Q: The target is a bacterial HIT domain-containing protein, with this sequence: MGSVFYEKEKIAENEYSFAVYDKYPVTEGHTLVVPKQEIADLFALSLEEYLACFKLVKQVRKILIDVYQPQGFNIGVNNSPVAGQTIPHAHIHIIPRYEGDVENPRGGIRNIIPGKGDY

The starting binder is this nanobody, numbered sequentially along its chain: QVQLQESGGGLVQAGGSLRLSCVASGRISDFDPMVWFRQAPGKERKFVAAIKGGRTNYAESVKGRFTISRDNAKNTVHLQMNSLKPEDTAVYYCHSFSRLIYDGYWGKGTQVTVSS

Backbone model:
Amino acid sequence: MGSVFYEKEKIAENEYSFAVYDKYPVTEGHTLVVPKQEIADLFALSLEEYLACFKLVKQVRKILIDVYQPQGFNIGVNNSPVAGQTIPHAHIHIIPRYEGDVENPRGGIRNIIPGKGDY
Amino acid sequence: QVQLQESGGGLVQAGGSLRLSCVASGRISDFDPMVWFRQAPGKERKFVAAIKGGRTNYAESVKGRFTISRDNAKNTVHLQMNSLKPEDTAVYYCHSFSRLIYDGYWGKGTQVTVSS
Repeated sequence: MGSVFYEKEKIAENEYSFAVYDKYPVTEGHTLVVPKQEIADLFALSLEEYLACFKLVKQVRKILIDVYQPQGFNIGVNNSPVAGQTIPHAHIHIIPRYEGDVENPRGGIRNIIPGKGDY
Repeated sequence: QVQLQESGGGLVQAGGSLRLSCVASGRISDFDPMVWFRQAPGKERKFVAAIKGGRTNYAESVKGRFTISRDNAKNTVHLQMNSLKPEDTAVYYCHSFSRLIYDGYWGKGTQVTVSS
């Protein structure tokens, strides 16, 4: 029995990874890149598997630009429960960003700690 | 669940034209993207054209030769392909996204072959 990611339609795929739309999107087009090996820690992947994931991130970014025409992206990983990982299958978030989707985008990823996005 | 079916492929000489159609079995919204991809033998599936909310986008290799259009009343997307080149030979796939279940759909593809 595999993780829930295996059940979704793949947007893109390579030898060691696949991409699916997020079930709970932050923005339109929010996508996950997932290694085919079901392992919780992204950094426990072999180098070959790890590189395949990031090759696919690059490919998916291009697909999302072509389809949704976002103006930017936030890309990140919740690696371990302390960082908010809830499914023990590594996945890389690709979150398209659109002009005006927040009033002030300053801070970006710093906002994962409330109040730390101001600088 | 939405099912997508492509039609209109075939064999055509270089410089010719073809019109592909993609019919969706379920309701599609003007806000849902409809996308054409293509895959040549031994190559990765590549973006061709998209239409979403009246906006269109094209791969550079087809810009000015291909036109994507949408008929929401008939749940259909078309790809008008003019000035075809042998490099356009591929299986053409229709793709859409359901905002309801946050999942995508692929058609089975239609073969386009452009002879020199």

A: Every structure and effect on binding here is a computed prediction, presumably a reasonable guess but never a measurement.

Q: Does editing the binder's threonine 56 to isoleucine and tyrosine 102 to serine weaken binding relative to the starting baseline?

A: Yes, it is predicted to bind more poorly. Ser102 keeps the backbone hydrogen bond to target Lys8 and adds one to the backbone of target Lys23, but loses the tyrosine's packing against target Pro25. Position 56 loses a faint contact with target Gln69, and binder Trp106 comes off target Glu9. Lost packing may outweigh the new bond.

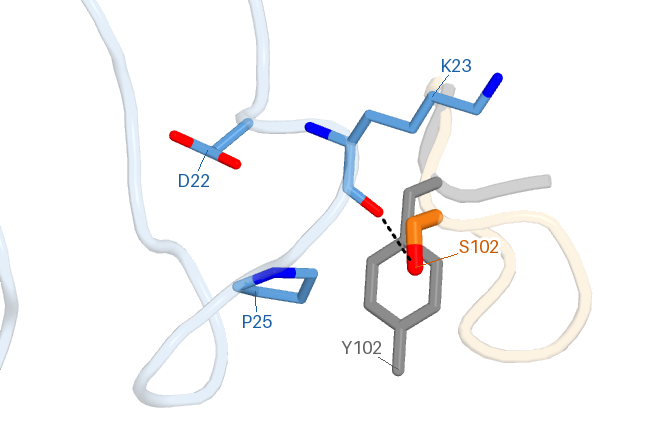
Tyrosine 102 to serine, with the old side chain gray, the new one orange, and target Asp22, Lys23 and Pro25 blue. These views use one predicted model apiece and draw its polar contacts as dashes; the discussion ignores those that don't recur across predictions.

Q: Is the interaction likely to be reinforced by valine 35 to glutamine?

A: No, it is predicted to be badly undermined. Binder Val35 rests against target Val67, and with glutamine no reliable complex emerges. A longer, polar side chain probably suits this hydrophobic spot poorly.

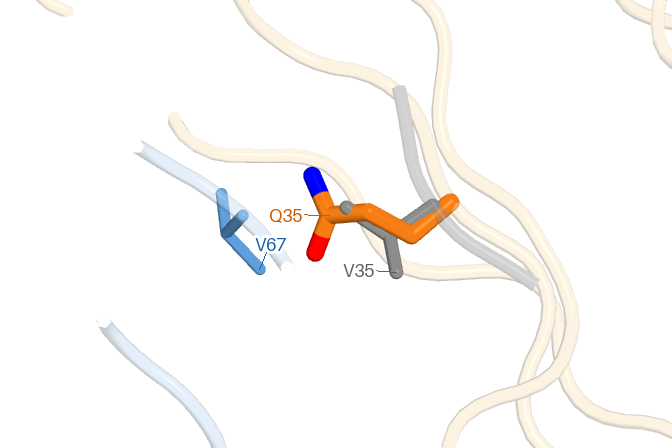
Valine 35 to glutamine, beside target Val67.

Q: Do lysine 52 to threonine and threonine 56 to glycine make a better or a worse binder?

A: A far worse one, by prediction, with no dependable placement on the target. Binder Lys52 forms a salt bridge with target Glu28 and lies against Tyr68, which a short, neutral threonine is unlikely to reproduce. Binder Thr56 only grazes target Gln69, though glycine could also loosen the loop.

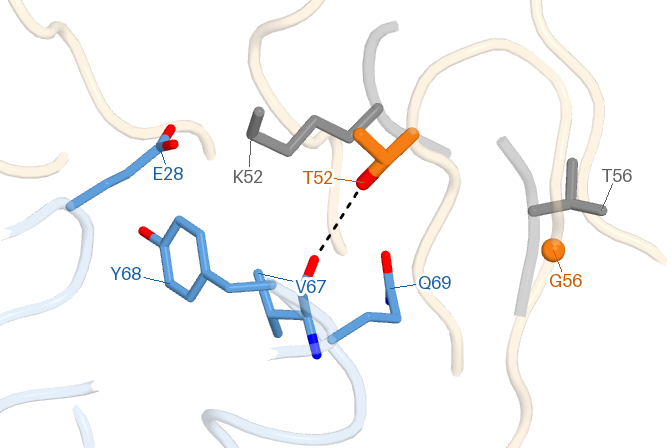
Lysine 52 to threonine and threonine 56 to glycine, with target Glu28, Val67, Tyr68 and Gln69.

Q: Say whether phenylalanine 31 to leucine with phenylalanine 97 to arginine raises binding.

A: It doesn't; predicted binding falls sharply, and the complex becomes uncertain. Binder Phe31 only brushes target Glu28, whereas Phe97 sits against target Tyr21. Burying a charge at 97 is the likelier problem, although this design doesn't separate the edits.

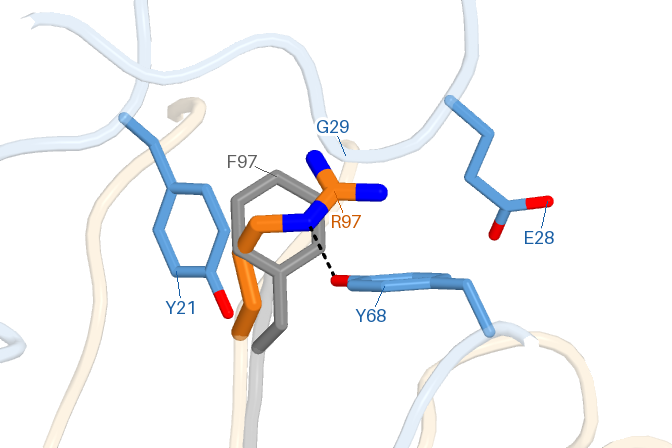
Phenylalanine 97 to arginine, near target Tyr21, Glu28 and Tyr68.

Q: True or false: with tyrosine 102 to leucine, the design binds about as well as the baseline.

A: False; it is predicted to bind worse. Leucine keeps the backbone bond to target Lys8 and the contact with Pro25, but loses target Lys23. Binder Trp106 gains target Ile11, apparently without compensating. The broad tyrosine ring seems better able to span Lys23 and Pro25.

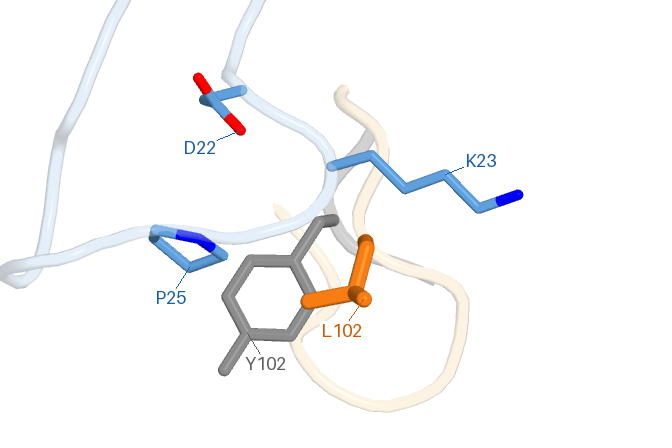
Tyrosine 102 to leucine, beside target Asp22, Lys23 and Pro25.

Q: Suppose the edits are phenylalanine 97 to valine and tyrosine 102 to serine. Does binding drop?

A: No, it is predicted to stay level, and the baseline stands. Val97 still meets target Tyr21, while Ser102 holds target Lys8 and Lys23 but loses Pro25. Binder Trp106 trades target Glu9 for Ile11, and binder Lys52 leaves target Tyr68. Valine may offset a cost of serine, or Ile56 may have caused the earlier decline.

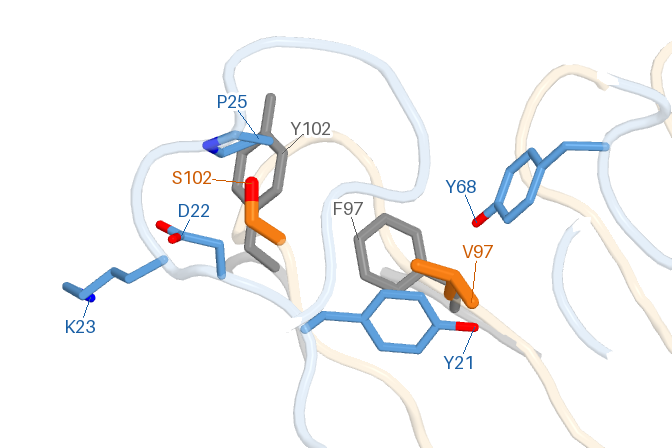
Phenylalanine 97 to valine and tyrosine 102 to serine, with target Tyr21, Lys23 and Pro25.

Q: Does the design with phenylalanine 31 to glycine and phenylalanine 97 to leucine bind more poorly than the baseline?

A: Yes, that is the prediction. The contacts don't explain it: Gly31 still skims target Glu28, and Leu97 keeps target Tyr21 while adding Tyr68. Glycine might make the first binding loop, CDR1, too flexible.

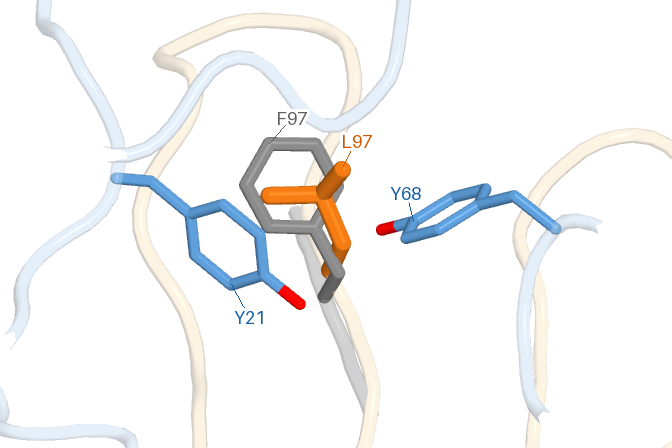
Phenylalanine 97 to leucine, with target Tyr21 and Tyr68.

Q: Are isoleucine 28 to threonine and glycine 104 to alanine likely to reinforce the interaction?

A: Yes, it is predicted to strengthen, and this design becomes the baseline. Gly104 hardly reaches target Glu9 and Tyr21, but alanine's methyl group nestles against both, and binder Trp106 gains target Ile11. Position 28 has no lasting contact either way, so filling a small gap at 104 is the plausible explanation, though neither edit is tested alone.

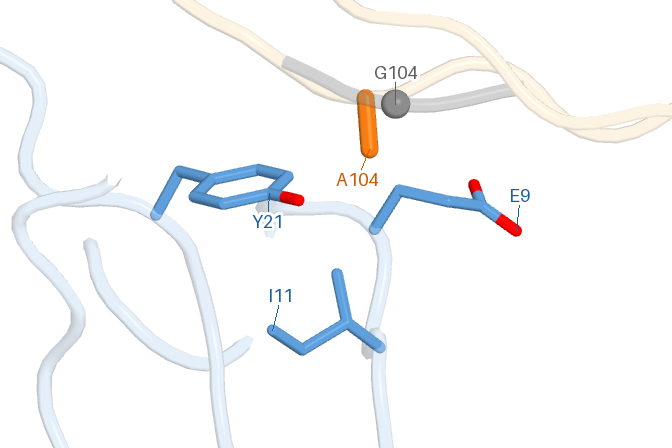
Glycine 104 to alanine, beside target Glu9, Ile11 and Tyr21.

Q: Is the binder better or worse with leucine 100 to isoleucine?

A: Neither; predicted binding stays comparable, and the edit is not kept. Although position 100 lies in the third binding loop, CDR3, neither side chain engages the target consistently.

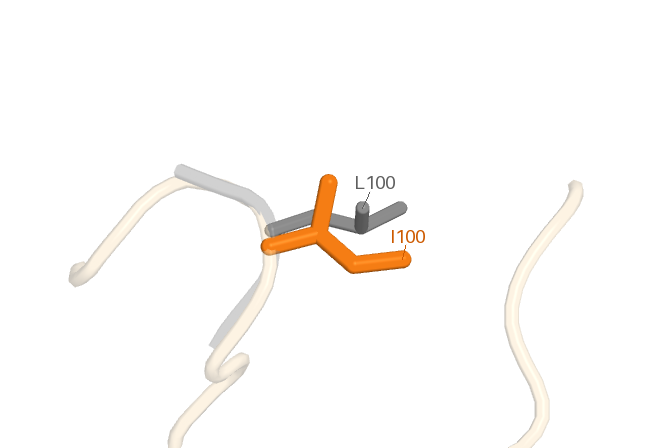
Leucine 100 to isoleucine, with no target residue close enough to draw.

Q: Do proline 33 to methionine and valine 35 to histidine raise binding?

A: They don't; they greatly lower modelled binding and leave no trustworthy arrangement. In the baseline, both binder residues touch target Val67, and Pro33 also meets target Tyr68. Larger side chains probably cannot fit so closely against this helix.

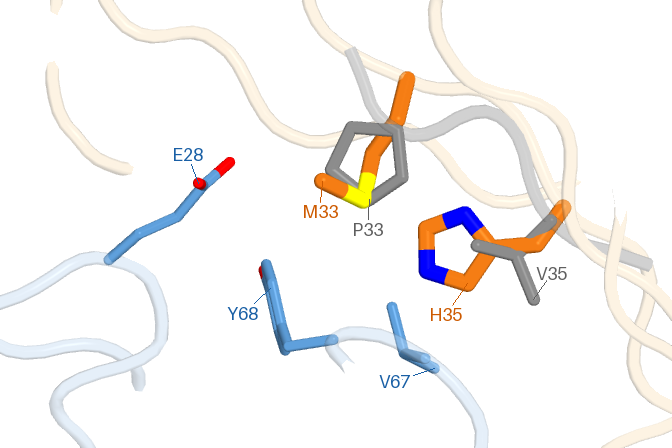
Proline 33 to methionine and valine 35 to histidine, near target Glu28, Val67 and Tyr68.

Q: True or false: tyrosine 102 to arginine with aspartate 103 to leucine leaves binding about equal.

A: False; it is predicted to be far worse. In the current baseline, Asp103 packs against target Lys8, forms a salt bridge with it, and hydrogen-bonds to the backbone of target Glu9. Leucine, lacking a carboxylate, keeps none of this. Arg102 retains target Pro25 but loses Lys8 and Lys23, so both edits remove contacts.

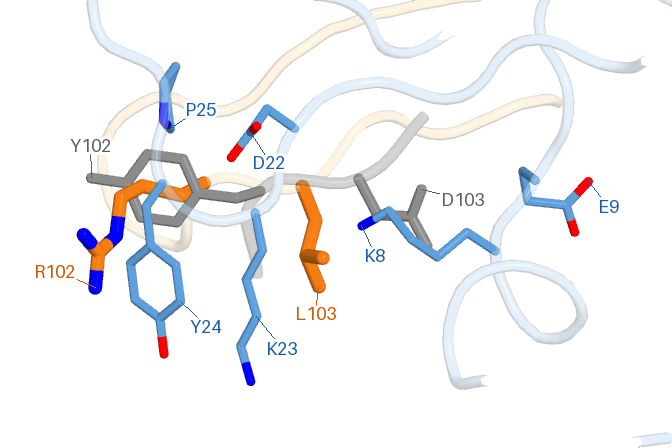
Tyrosine 102 to arginine and aspartate 103 to leucine, with target Lys8, Glu9, Lys23 and Pro25.

Q: Assume proline 33 to threonine and aspartate 103 to glutamine. Is binding expected to drop?

A: Yes, it is predicted to drop steeply, with no settled binding position. Threonine replaces the rigid ring lying against target Val67 and Tyr68, while glutamine removes the charge that pairs with target Lys8. Either could be responsible.

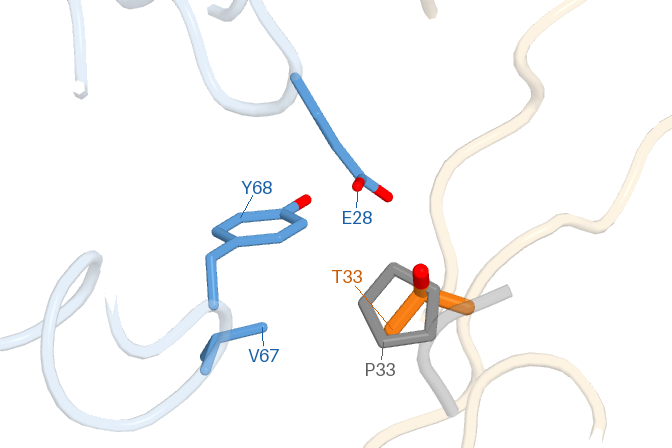
Proline 33 to threonine, near target Glu28, Val67 and Tyr68.

Q: Is it true that alanine 50 to proline with asparagine 57 to histidine gives poorer binding?

A: Yes, far poorer in the prediction, which cannot place the binder reliably. Binder Asn57 hydrogen-bonds to the backbone of target Asp66 and leans on Gln69, a geometry histidine may not match. Binder Ala50 only grazes target Asp66 and Val67, but proline could distort the binder's backbone there.

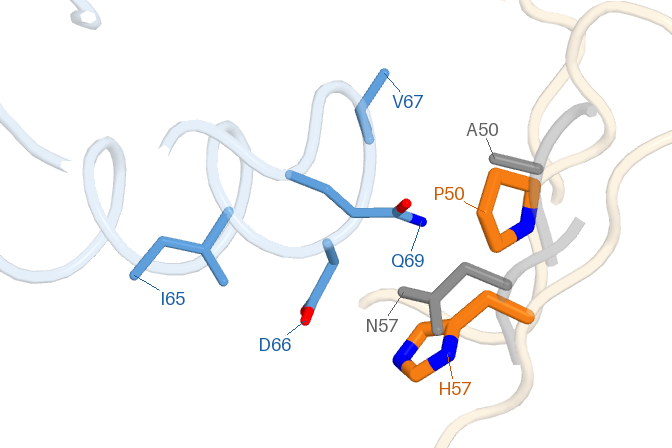
Alanine 50 to proline and asparagine 57 to histidine, with target Asp66, Val67 and Gln69.

Q: Would arginine 55 to phenylalanine and aspartate 103 to glutamine reinforce the interaction?

A: No, they are expected to undermine it severely. Arg55's hydrogen bond to target Gln69 disappears, and Gln103 makes only glancing contact with target Lys8 and Glu9. A neutral amide seems a poor substitute for aspartate, though the loss at 55 may matter too.

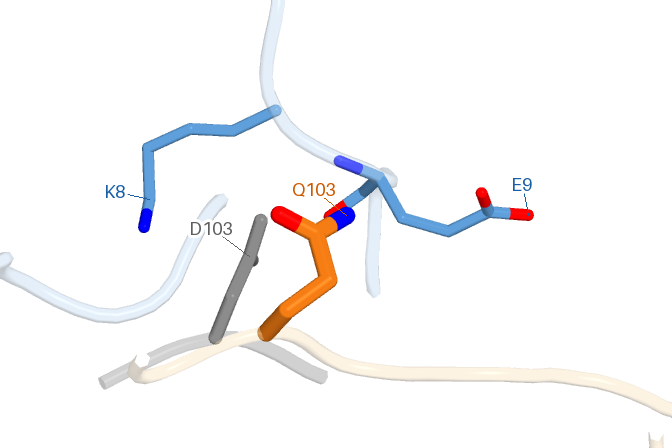
Aspartate 103 to glutamine, beside target Lys8 and Glu9.

Q: Do arginine 55 to threonine and alanine 104 to valine give a better or a worse binder?

A: A much worse one, as modelled. Thr55 loses the bond to target Gln69. Val104 keeps target Glu9 and Tyr21 and adds Ile11, but binder Trp106 loses its packing against both Glu9 and Ile11. The branched valine may crowd the tryptophan aside, making a contact at its neighbor's expense.

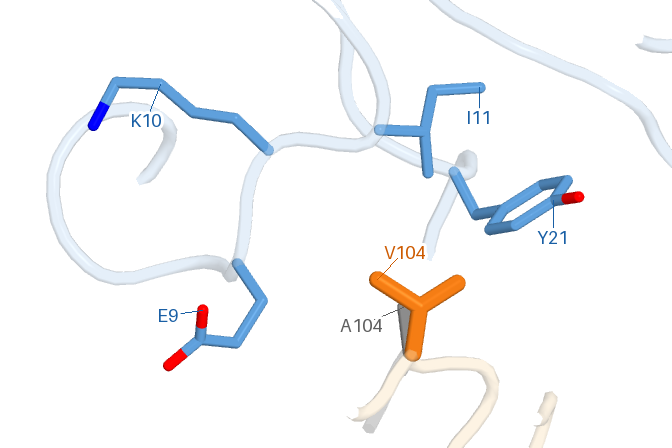
Alanine 104 to valine, with target Glu9, Lys10, Ile11 and Tyr21.

Q: Say whether phenylalanine 97 to leucine alone raises binding.

A: It does in the prediction, and Leu97 joins the baseline. Both side chains meet target Tyr21, so the contacts offer no clear reason; a smaller hydrophobic group may simply fit more easily. This casts suspicion on Gly31 in the earlier pairing, although the baseline has since changed.

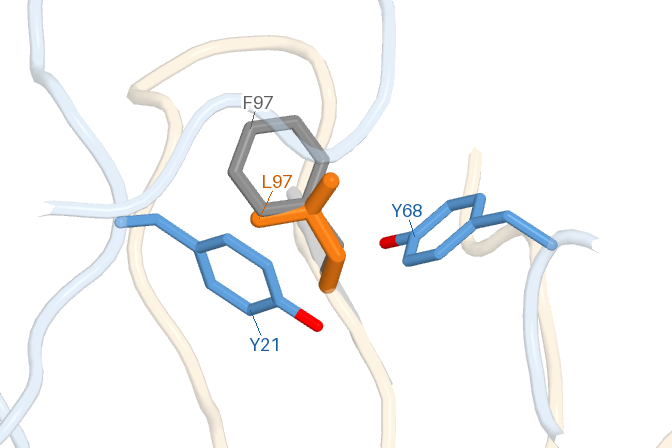
Phenylalanine 97 to leucine, near target Tyr21 and Tyr68.

Q: True or false: a design with valine 35 to phenylalanine and isoleucine 101 to phenylalanine roughly matches the baseline.

A: False; computed binding is far worse, with no convincing complex. Binder Ile101 only skims target Lys8, while Val35 sits directly against target Val67. Like glutamine and histidine, phenylalanine may be too large for position 35, even though it is hydrophobic.

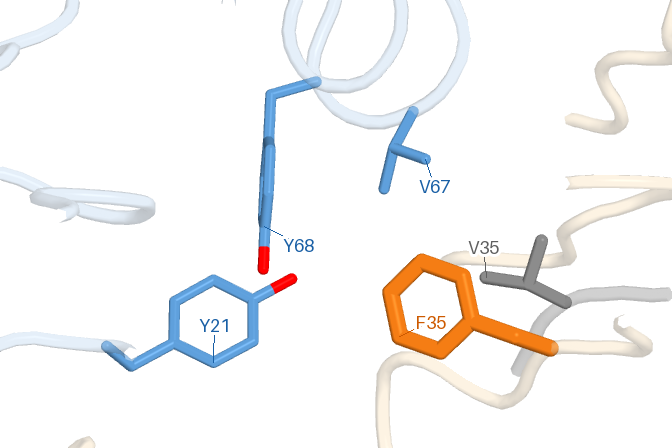
Valine 35 to phenylalanine, near target Tyr21, Val67 and Tyr68.

Q: With leucine 97 to tyrosine and alanine 104 to threonine, would binding drop?

A: Yes, it is predicted to drop. Tyr97 still touches target Tyr21, and Thr104 adds target Ile11 to alanine's partners, so lost contacts don't account for it. Both replacements are bigger and bring a hydroxyl group, which may be awkward in this closely packed region.

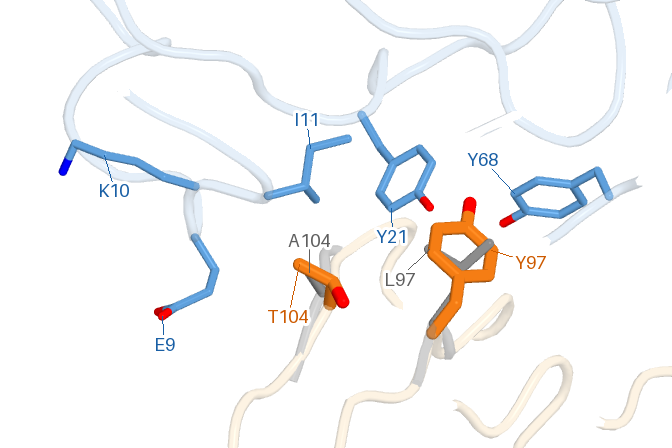
Leucine 97 to tyrosine and alanine 104 to threonine, with target Glu9, Ile11, Tyr21 and Tyr68.

Q: Do phenylalanine 31 to leucine and leucine 97 to valine make binding poorer than the baseline's?

A: No, it is predicted to be stronger, and both edits are kept. Position 31 has no stable contact before or after, and Val97 stays against target Tyr21. Binder Asp103 loses its packing against target Lys8 but keeps the salt bridge. The contacts leave the gain unexplained, though it fits a preference for compact hydrophobic residues at 97.

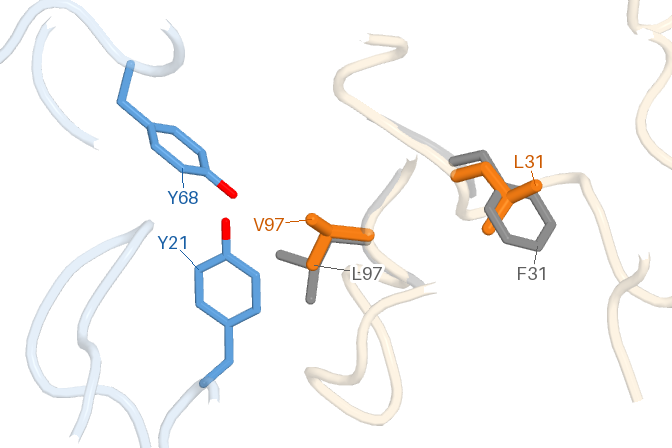
Phenylalanine 31 to leucine and leucine 97 to valine, with target Tyr21 and Tyr68.

Q: Which design is best overall?

A: This latest baseline, which has a confidently modelled interface and is predicted to be far better than the start. Its net edits are isoleucine 28 to threonine, phenylalanine 31 to leucine, phenylalanine 97 to valine and glycine 104 to alanine. Its sequence is: QVQLQESGGGLVQAGGSLRLSCVASGRTSDLDPMVWFRQAPGKERKFVAAIKGGRTNYAESVKGRFTISRDNAKNTVHLQMNSLKPEDTAVYYCHSVSRLIYDAYWGKGTQVTVSS

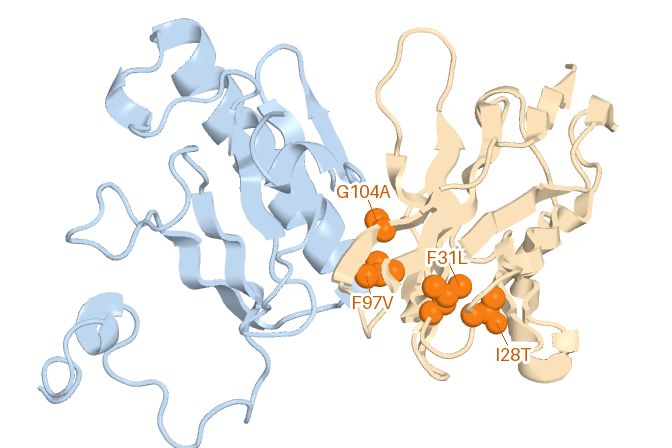
The whole final complex, with the target pale blue, the binder pale orange, and side chains that differ from the start as orange spheres.

Q: What does this target want from a binder?

A: The predictions favor compact hydrophobic side chains at the center of the interface: binder Pro33 and Val35 against the target helix around Val67, and valine or leucine at 97 against target Tyr21. Alanine at 104 seems large enough to reach target Glu9 and Tyr21 while leaving room for binder Trp106 on target Glu9 and Ile11. Aromatic rings serve elsewhere, with binder Tyr102 spanning target Lys23 and Pro25, and the unedited framework residue Phe47 covering target Asp66 and Val67.

They also favor keeping the polar partnerships: a negative Asp103 for target Lys8, a positive Lys52 for target Glu28, Asn57 for the backbone of target Asp66, and probably Arg55 near target Gln69. That evidence comes from paired edits, so each residue's share is uncertain.

They argue against extra bulk at binder positions 33 and 35, anything larger than alanine at 104, arginine or tyrosine at 97, and removing either salt bridge. Glycine at 31 and proline at 50 are also suspect. Added contacts alone are a poor guide, since several designs gain one and are still predicted to bind worse.